The target is gluconokinase from Pseudomonadota, an enzyme that phosphorylates gluconate. The site combines helices with their adjoining loops, and the binder is a 118-residue nanobody.

Target sequence: MIVVVMGVSGCGKSTVGRMIAERLGCAFRDGDEFHSEANRAKMHAGIPLNDDDRKPWLETIRAYMDETTAGGRSLVVACSALKQRYRDVLSGPSGHVAFVYLKGDFELLQGRLAARTDHFFNPALLRSQFDALEEPADAIVVDIALPPETLVQQAVERLQARIAQRPAA

Starting design: QVQLVESGGGLVQAGGSLRLSCVVSGSNFEENVYGWYRQAPGKQRELVAAIAIAGTTEYVDSVKGRFTISKDNAKKTVYLQMNSLKPEDTADYFCNLGVVYDRRIYVWGQGTQVTVSS

Folding the sequences together gives this model.
């Protein structure tokens, strides 16, 4: 099983993703680990990535997912995946990727980010992520207002239900 | 190299106006978020105004109705129009560039001083 935990900044993708992976008994990877050195240099310099930068990065994650599947293993990946076209690259032609969308409203996430980021927090960063977000139609949606253990349990139950409903290949 | 160069600060009497400019180079101007911050002597730097990629603006309550943030994509410039200035607005004003990733990356200018005399 391949799972992508997605959402805007501050929603807890890595924390929740690691907890899901633990419950499923599989590996966890942060999608940021797959960036090229060139992409990391841009991010460090404060230069935004464009789609030409993102495509090889998403394809690298996809190749790792395919290798994992071919080995008969499961994987949880944390990736913002805010746009449908990014999710399409991750899913590929098989479409055998389950998305878990960590949903929260702007005010909740603004409050969380402000509490962690003293006077430097710029709410326009979060606003721009919400503006870019194309909410997935075919994802397991969990509410981040819930305690982490509760939302992880809901996600795991719905992931397991999806496996039970899928026909054998 | 990303650079932010502020200008337009100076001395102004209370009730007056100033327009700050921030020229941005070395990045894709249209794909960043911007903010104006200020720091008075002995105080922490605070956000004053922010503008998202799509143009949505945000302000701290103390400047709402008096200050306006805007940007000009063609000139690669962020503006802060400051009207009805008060002595309390005296501070160093800093332009800030933010990049939207899973992490937040900020780039700062060197600042421009605004002094409002009573």
């Amino acid at each position: 099983m391949i799972v992508v935990v997605m959402g805007v900044s501050g929603c807890g993708k890595s924390t929740v993703g690691r907890m899901i992976a633990e419950r499923l008994g599989c590996a966890f990877r942060d999608g940021d680990e797959f960036h090229s050195e060139a992409n990391r240099a841009k991010m460090h310099a404060g230069i935004p990535l464009n789609d030409d930068d993102r495509k090889p990065w998403l394809e690298t994650i996809r190749a790792y997912m395919d290798e994992t599947t071919a080995g008969g293993r499961s994987l949880v990946v944390a990736c913002s995946a805010l746009k449908q076209r990014y999710r399409d690259v991750l899913s590929g032609p098989s479409g055998h990727v389950a998305f878990v969308y960590l949903k929260g409203d702007f005010e909740l996430l603004q409050g969380r980010l402000a509490a962690r980021t003293d006077h430097f927090f710029n709410p326009a960063l979060l606003r721009s992520q919400f503006d870019a977000l194309e909410e997935p139609a075919d994802a397991i949606v969990v509410d981040i207002a819930l305690p982490p253990e509760t939302l992880v349990q809901q996600a795991v139950e719905r992931l397991q239900a999806r496996i039970a409903q899928r026909p054998a290949a | 190299q990303v650079q932010l160069v502020e200008s337009g600060g100076g001395l102004v009497q209370a009730g007056g106006s100033l327009r700050l400019s921030c020229v941005v180079s070395g990045s894709n101007f249209e794909e960043n978020v911007y903010g104006w911050y200020r720091q008075a002597p002995g105080k922490q730097r605070e956000l004053v105004a922010a503008i998202a990629i799509a143009g949505t603006t945000e302000y701290v309550d103390s400047v709402k109705g008096r200050f306006t943030i805007s940007k000009d994509n063609a000139k690669k410039t962020v503006y802060l129009q400051m009207n009805s200035l008060k002595p309390e607005d005296t501070a160093d004003y800093f332009c800030n560039l933010g990049v939207v990733y899973d992490r937040r990356i900020y780039v700062w200018g060197q600042g421009t001083q605004v002094t409002v005399s009573s």

Numbering is sequential along each chain and follows no antibody scheme. The structures and binding effects described here are all computed; none is measured.

At the start, the binder's CDR1 loop meets target Gly46 and Pro48, CDR2 lies along the target helix from Pro123 to Ser128, and framework residues cover target Phe120. CDR3 reaches both stretches of the target. Each variant is built on, and compared with, the best design so far, called the working design.

## Variant 1

What's the verdict on Y101F+R103P?

Result: Unfavourable, with weaker predicted binding. Binder Tyr101 rests against target Met43, Pro48 and Leu49, whereas Phe101, lacking the hydroxyl, meets target Arg54 instead. Binder Pro103 only grazes the target, as arginine does, and binder Tyr106 loses its hydrogen bond to the target Asn122 backbone. These losses may explain the decline, but neither mutation can be singled out.

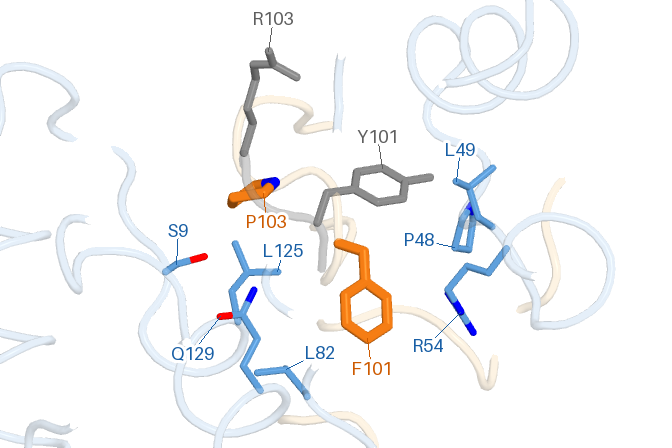
Y101F+R103P, with old side chains gray, new ones orange, and target residues including Pro48, Leu49 and Arg54 blue. Each close-up shows one of several predicted models, with close polar atoms joined by dashes; only those that persist from model to model count as bonds in the text.

## Variant 2

Say whether I53V+D102E+I105L raises binding.

Result: It doesn't; predicted binding falls. Binder Glu102 lies against target Met43, giving up aspartate's salt bridge to target Lys13 and hydrogen bond to target Ser80. Binder Val53 preserves the contacts with target Ser128, but binder Leu105 finds no lasting partner. Lost polar bonds are one possible cause.

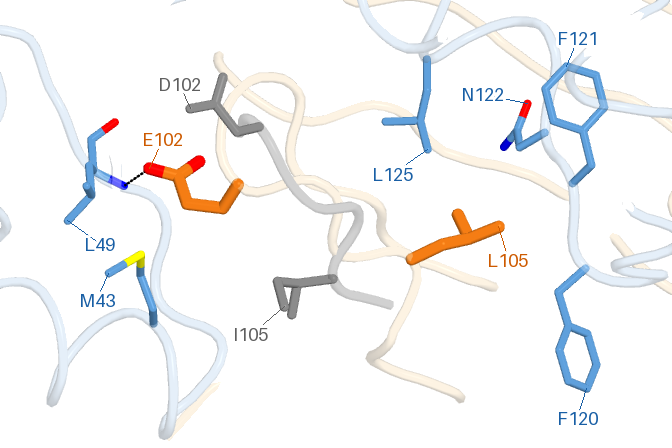
D102E+I105L near target Met43, Leu49 and Phe120, with the old binder laid onto the new pose.

## Variant 3

Does E58D+Y101F+D102E compromise binding relative to the working design?

Result: No, it's a predicted improvement, and this becomes the working design. The shorter binder Asp58 keeps the salt bridge to target Arg127 and now also packs against it. Binder Phe101 settles among target Leu82, Gln129 and Ala132, while binder Glu102 meets target Met43.

Y101F and D102E each appear in an earlier losing variant, so they may cooperate, with glutamate covering target Met43 as the ring moves to another largely nonpolar patch. E58D could also account for the gain.

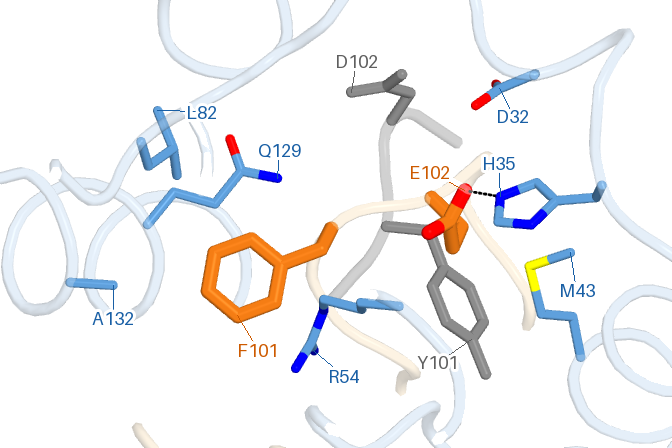
Y101F+D102E beside target Met43, Leu82, Gln129 and Ala132.

## Variant 4

What's the verdict on I51V+A52P+Y106R?

Result: Strongly unfavourable, with much weaker predicted binding. The variant cannot be placed reliably, so only the old contacts offer clues. Binder Tyr106 lies against target Asn122 and Leu125, where arginine would replace an aromatic ring with a charge. Proline at binder position 52, beside target Ala124, could also distort CDR2.

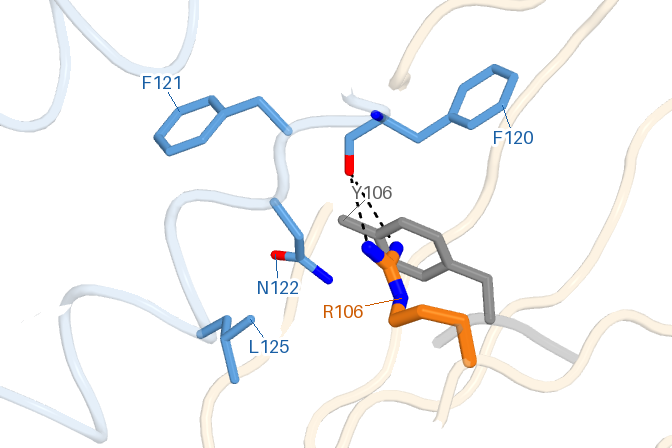
Y106R with target Phe120, Phe121, Asn122 and Leu125.

## Variant 5

Does T56N+F101L+I105V raise binding?

Result: It doesn't; it lowers predicted binding sharply. Binder Leu101 meets target Arg54 in place of the ring's partners, Leu82, Gln129 and Ala132. Binder Asn56 only brushes target Arg127, against which threonine packs. Binder Val105 gains contact with target Met43, apparently too little to compensate.

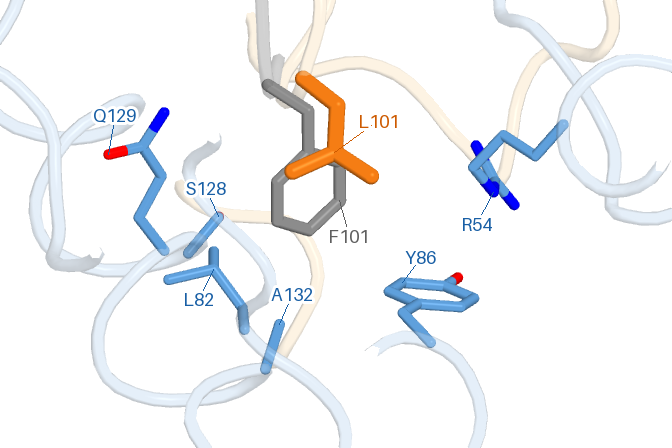
F101L among target Arg54, Leu82, Gln129 and Ala132.

## Variant 6

Does I53T+A54W compromise binding?

Result: Yes, it is predicted to compromise it severely. No dependable model of the complex emerges. Binder Ile53 sits against target Ser128, and binder Ala54 just reaches target Asp131. Threonine offers less nonpolar surface and tryptophan may crowd the helix, but both explanations are conjecture.

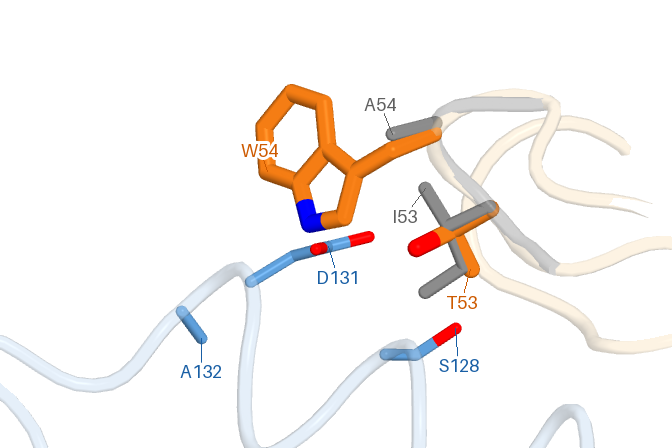
I53T+A54W near target Ser128, Asp131 and Ala132, with the variant laid onto the earlier design's pose.

## Variant 7

What's the verdict on S27R+R103P?

Result: Unfavourable, with far weaker computed binding. Binder Ser27 hydrogen-bonds to the target Gly46 backbone, while the much longer arginine makes no stable contact. Binder Val2 also leaves that glycine, and binder Pro103 merely skims target Ser9 and Leu125. A loosened hold on the glycine's loop may contribute.

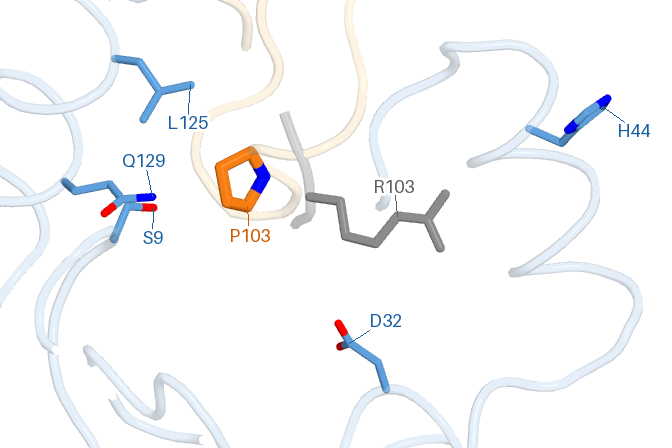
R103P with target Ser9, His44 and Leu125.

## Variant 8

Say whether A52S+E102D+R104G raises binding.

Result: It doesn't; modelled binding weakens. Binder Ser52 stays against target Ala124. The shorter binder Asp102 loses target Met43 yet remains near the like charge of target Asp32. Glycine at binder position 104 removes arginine's packing against target Phe121 and Leu125, which may outweigh relief from the positive charge of target Arg116.

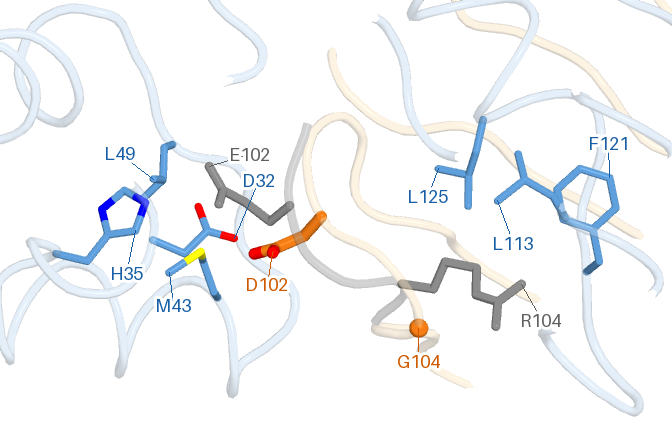
E102D+R104G near target Asp32, Met43, Phe121 and Leu125.

## Variant 9

Does T56Q+F101M+Y106S compromise binding?

Result: Yes, predicted binding is much weaker. Binder Ser106 loses tyrosine's hydrogen bond to target Asn122 and its packing there and against target Leu125. Binder Met101 keeps target Leu82 but trades target Gln129 and Ala132 for Arg54. Binder Gln56 still meets target Arg127. CDR1 also loses contacts with target Gly46 and Pro48, so the damage appears widespread.

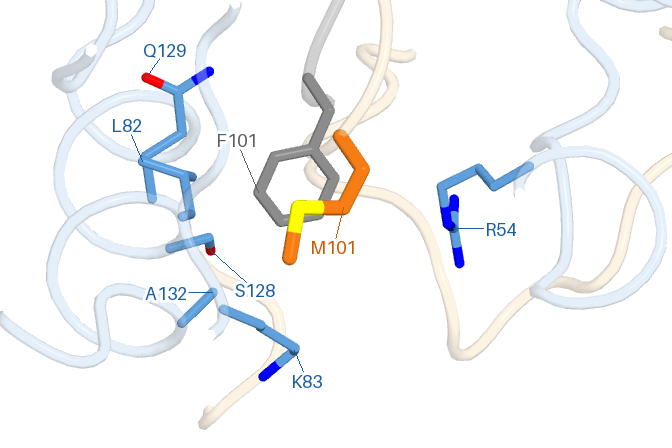
F101M among target Arg54, Leu82, Gln129 and Ala132.

## Variant 10

What's the verdict on S27L+V33Y+R104E?

Result: Very unfavourable by prediction. The binder's placement is too uncertain to assign new contacts. Leucine lacks the hydroxyl of binder Ser27, which bonds to target Gly46. Tyrosine may be too large where binder Val33 fits against target Ala124 and Leu125. Binder Glu104 might suit nearby target Arg116, but no benefit shows in this combination.

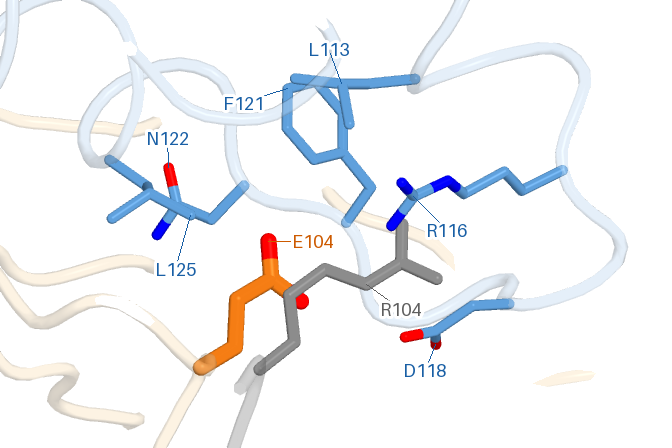
R104E with target Arg116, Asp118, Phe121 and Leu125.

## Variant 11

Does S27D+N28T+I51P raise binding?

Result: It doesn't; expected binding drops steeply. There is no trustworthy pose to explain why. Binder Asp27 would bring a charge to serine's place beside the target Gly46 backbone. Binder Asn28 and Ile51 hardly reach the target, but proline at 51 removes a backbone hydrogen-bond donor and could disrupt the strand leading into the CDR2 turn.

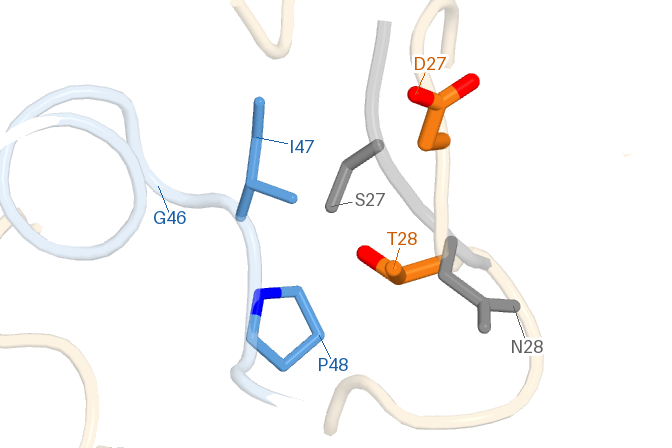
S27D+N28T near target Gly46, Ile47 and Pro48, with the variant laid onto the earlier design's pose.

## Variant 12

Does N28D+N32E+R104S compromise binding?

Result: Yes, the predicted loss is large. Binder Glu32 still meets target Pro48, but binder Asp28 and Glu31 lose touch with it, and binder Ser27 loses its bond to target Gly46. Clustered acids may suit this uncharged loop poorly. Binder Ser104 also gives up most of arginine's packing, so the cause may be shared.

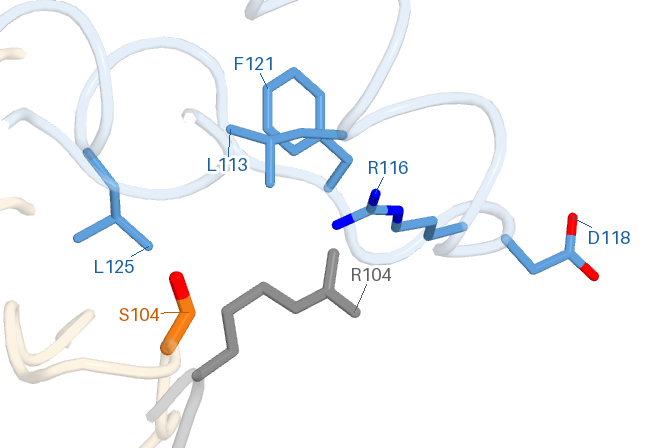
R104S beside target Arg116, Phe121 and Leu125.

## Variant 13

What's the verdict on N32Y+V99A+I105V?

Result: Favourable: predicted binding improves, and all three mutations join the working design. Binder Tyr32 keeps target Pro48 and adds a hydrogen bond to the target Gly46 backbone, as binder Ser27 loses its own. Tyrosine plausibly suits this loop because aromatic rings pack well against proline and a hydroxyl can bond to exposed backbone.

The smaller binder Ala99 makes less contact, perhaps leaving room for its neighbours. Binder Val105 settles against target Met43 and Gly46, and binder Val2 forms a backbone-to-backbone hydrogen bond with target Ala45. The gain belongs to the combination, since I105V also appears in losing variant 5.

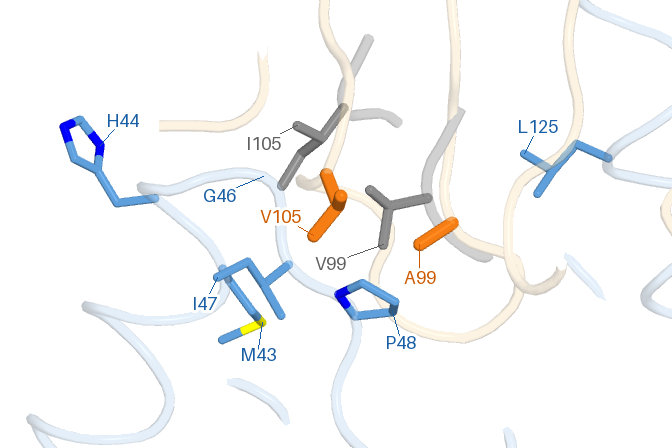
V99A+I105V near target Met43, Gly46, Pro48 and Leu125.

## Variant 14

Say whether F101Y+V105T raises binding.

Result: It doesn't; it lowers computed binding. Binder residue 101 leaves its current partners, target Arg54, Leu82 and Ala132, for target Met43, Pro48 and Leu49, hydrogen-bonding to the Leu49 backbone. Binder Thr105, a polar counterpart of valine, only grazes target Met43 and Gly46. The whole binder shifts and loses its contacts with target Ala45, a cost the new bond seemingly cannot repay.

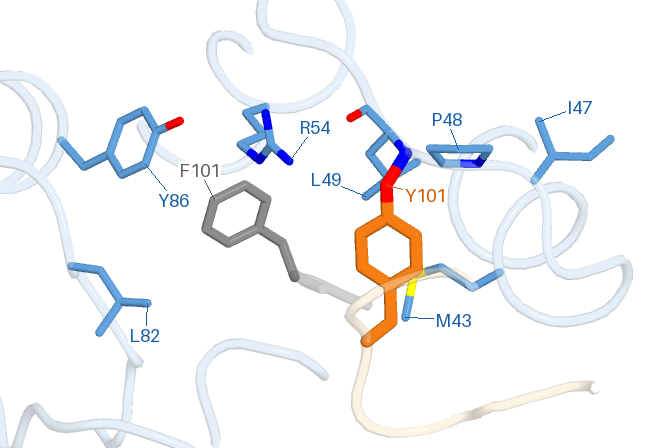
F101Y among target Met43, Pro48, Leu49, Arg54 and Leu82.

## Variant 15

Does A54K+R103P compromise binding?

Result: No, it's a modelled improvement, and both mutations are carried forward. Binder Lys54 packs against target Asp131; opposite charges may help, although no salt bridge is seen. Binder Pro103 makes only glancing contacts, but binder Phe101 gains target Tyr86, perhaps because proline reshapes CDR3. R103P also occurs in losing variants 1 and 7, so any benefit from it is unproven and may depend on context.

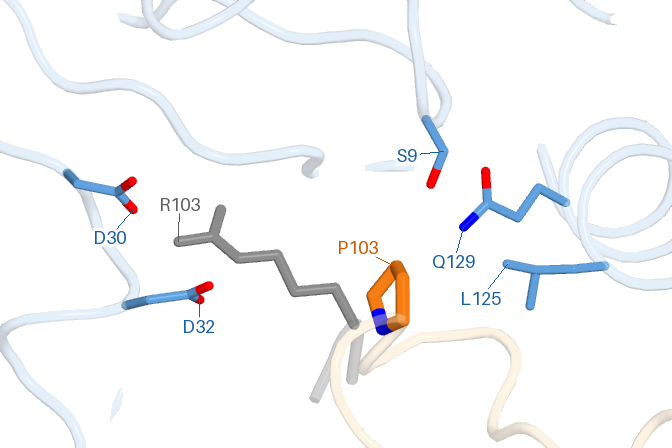
R103P with target Ser9, Asp32, Leu125 and Gln129.

## Variant 16

What's the verdict on F101L+E102D+R104P?

Result: Unfavourable, with far weaker predicted binding. In the working design, binder Glu102 now forms a salt bridge with target Arg54 and bonds to the target Leu49 backbone, while binder Arg104 pairs with target Asp32. The shorter Asp102 and uncharged Pro104 lose these interactions. Binder Leu101 also abandons the patch around target Leu82 and Tyr86 for target Met43 and Gly46. Losing packing and charge pairing together probably explains the drop.

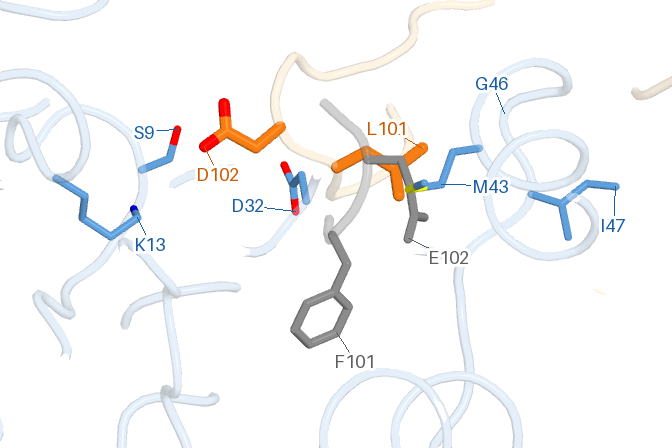
F101L+E102D near target Lys13, Asp32, Met43 and Gly46, with the old binder laid onto the new pose.

## Variant 17

Does Y34R+G35S raise binding?

Result: It doesn't; predicted binding declines. Binder Arg34 loses the backbone hydrogen bond that Tyr34 makes to target Asn122, although binder Ser35 and Tyr37 both gain bonds to that residue. Farther away, binder Val2 releases target Ala45 and Gly46, and binder Asn28 leaves target Pro48. The local gains appear insufficient to offset these losses.

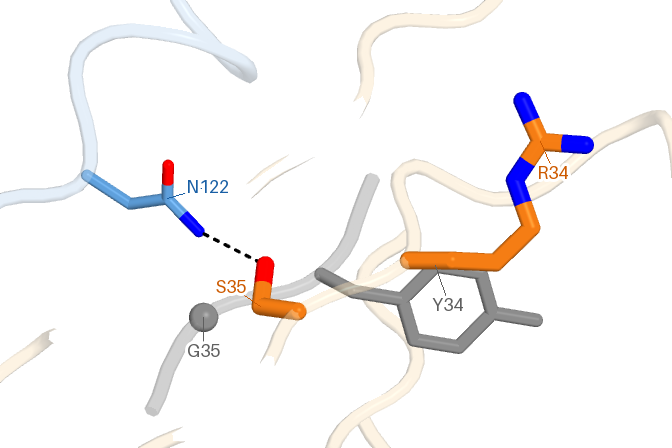
Y34R+G35S beside target Asn122.

## The resulting design

The overall best is variant 15, which carries N32Y+A54K+E58D+V99A+Y101F+D102E+R103P+I105V and is predicted to bind far better than the start.

Final sequence: QVQLVESGGGLVQAGGSLRLSCVVSGSNFEEYVYGWYRQAPGKQRELVAAIAIKGTTDYVDSVKGRFTISKDNAKKTVYLQMNSLKPEDTADYFCNLGAVFEPRVYVWGQGTQVTVSS

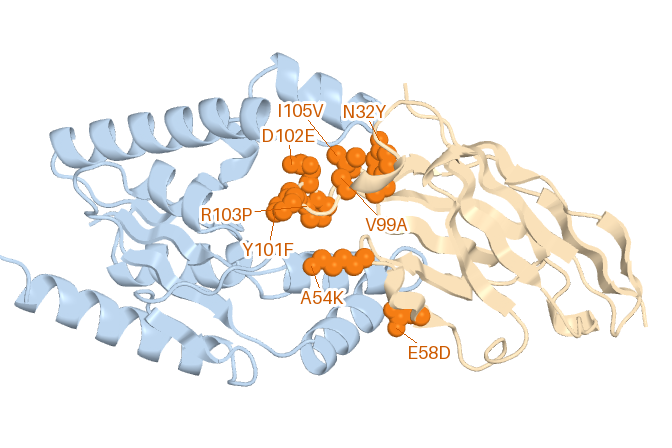
The final complex, with the target pale blue, the binder pale orange, and side chains that differ from the start as orange spheres.

## What the target wants

No mutation is tested alone, so these preferences are inferred from combinations.

In CDR3, the predictions favour binder Phe101 against target Arg54, Leu82, Tyr86 and Ala132. They favour a long acid at binder 102 to reach target Arg54, arginine at 104 opposite target Asp32, and small nonpolar residues at 99 and 105. In CDR1, binder Tyr32 supplies a ring and a hydroxyl for target Pro48 and Gly46.

Along the target helix, they favour compact binder Val33 and Ala52 against target Ala124, binder Ile53 against target Ser128, and complementary charges: binder Asp58 at target Arg127 and binder Lys54 at target Asp131. Binder Tyr37, Arg45 and Trp108 cover target Phe120 but are never varied.

The predictions disfavour combinations that put leucine or methionine at binder 101, restore tyrosine there, shorten Glu102, or replace Ser27, Arg104 or Tyr106. They also weigh against extra acids in CDR1 and proline or tryptophan at the CDR2 positions tried. A new hydrogen bond is no assurance of stronger predicted binding when contacts elsewhere come apart.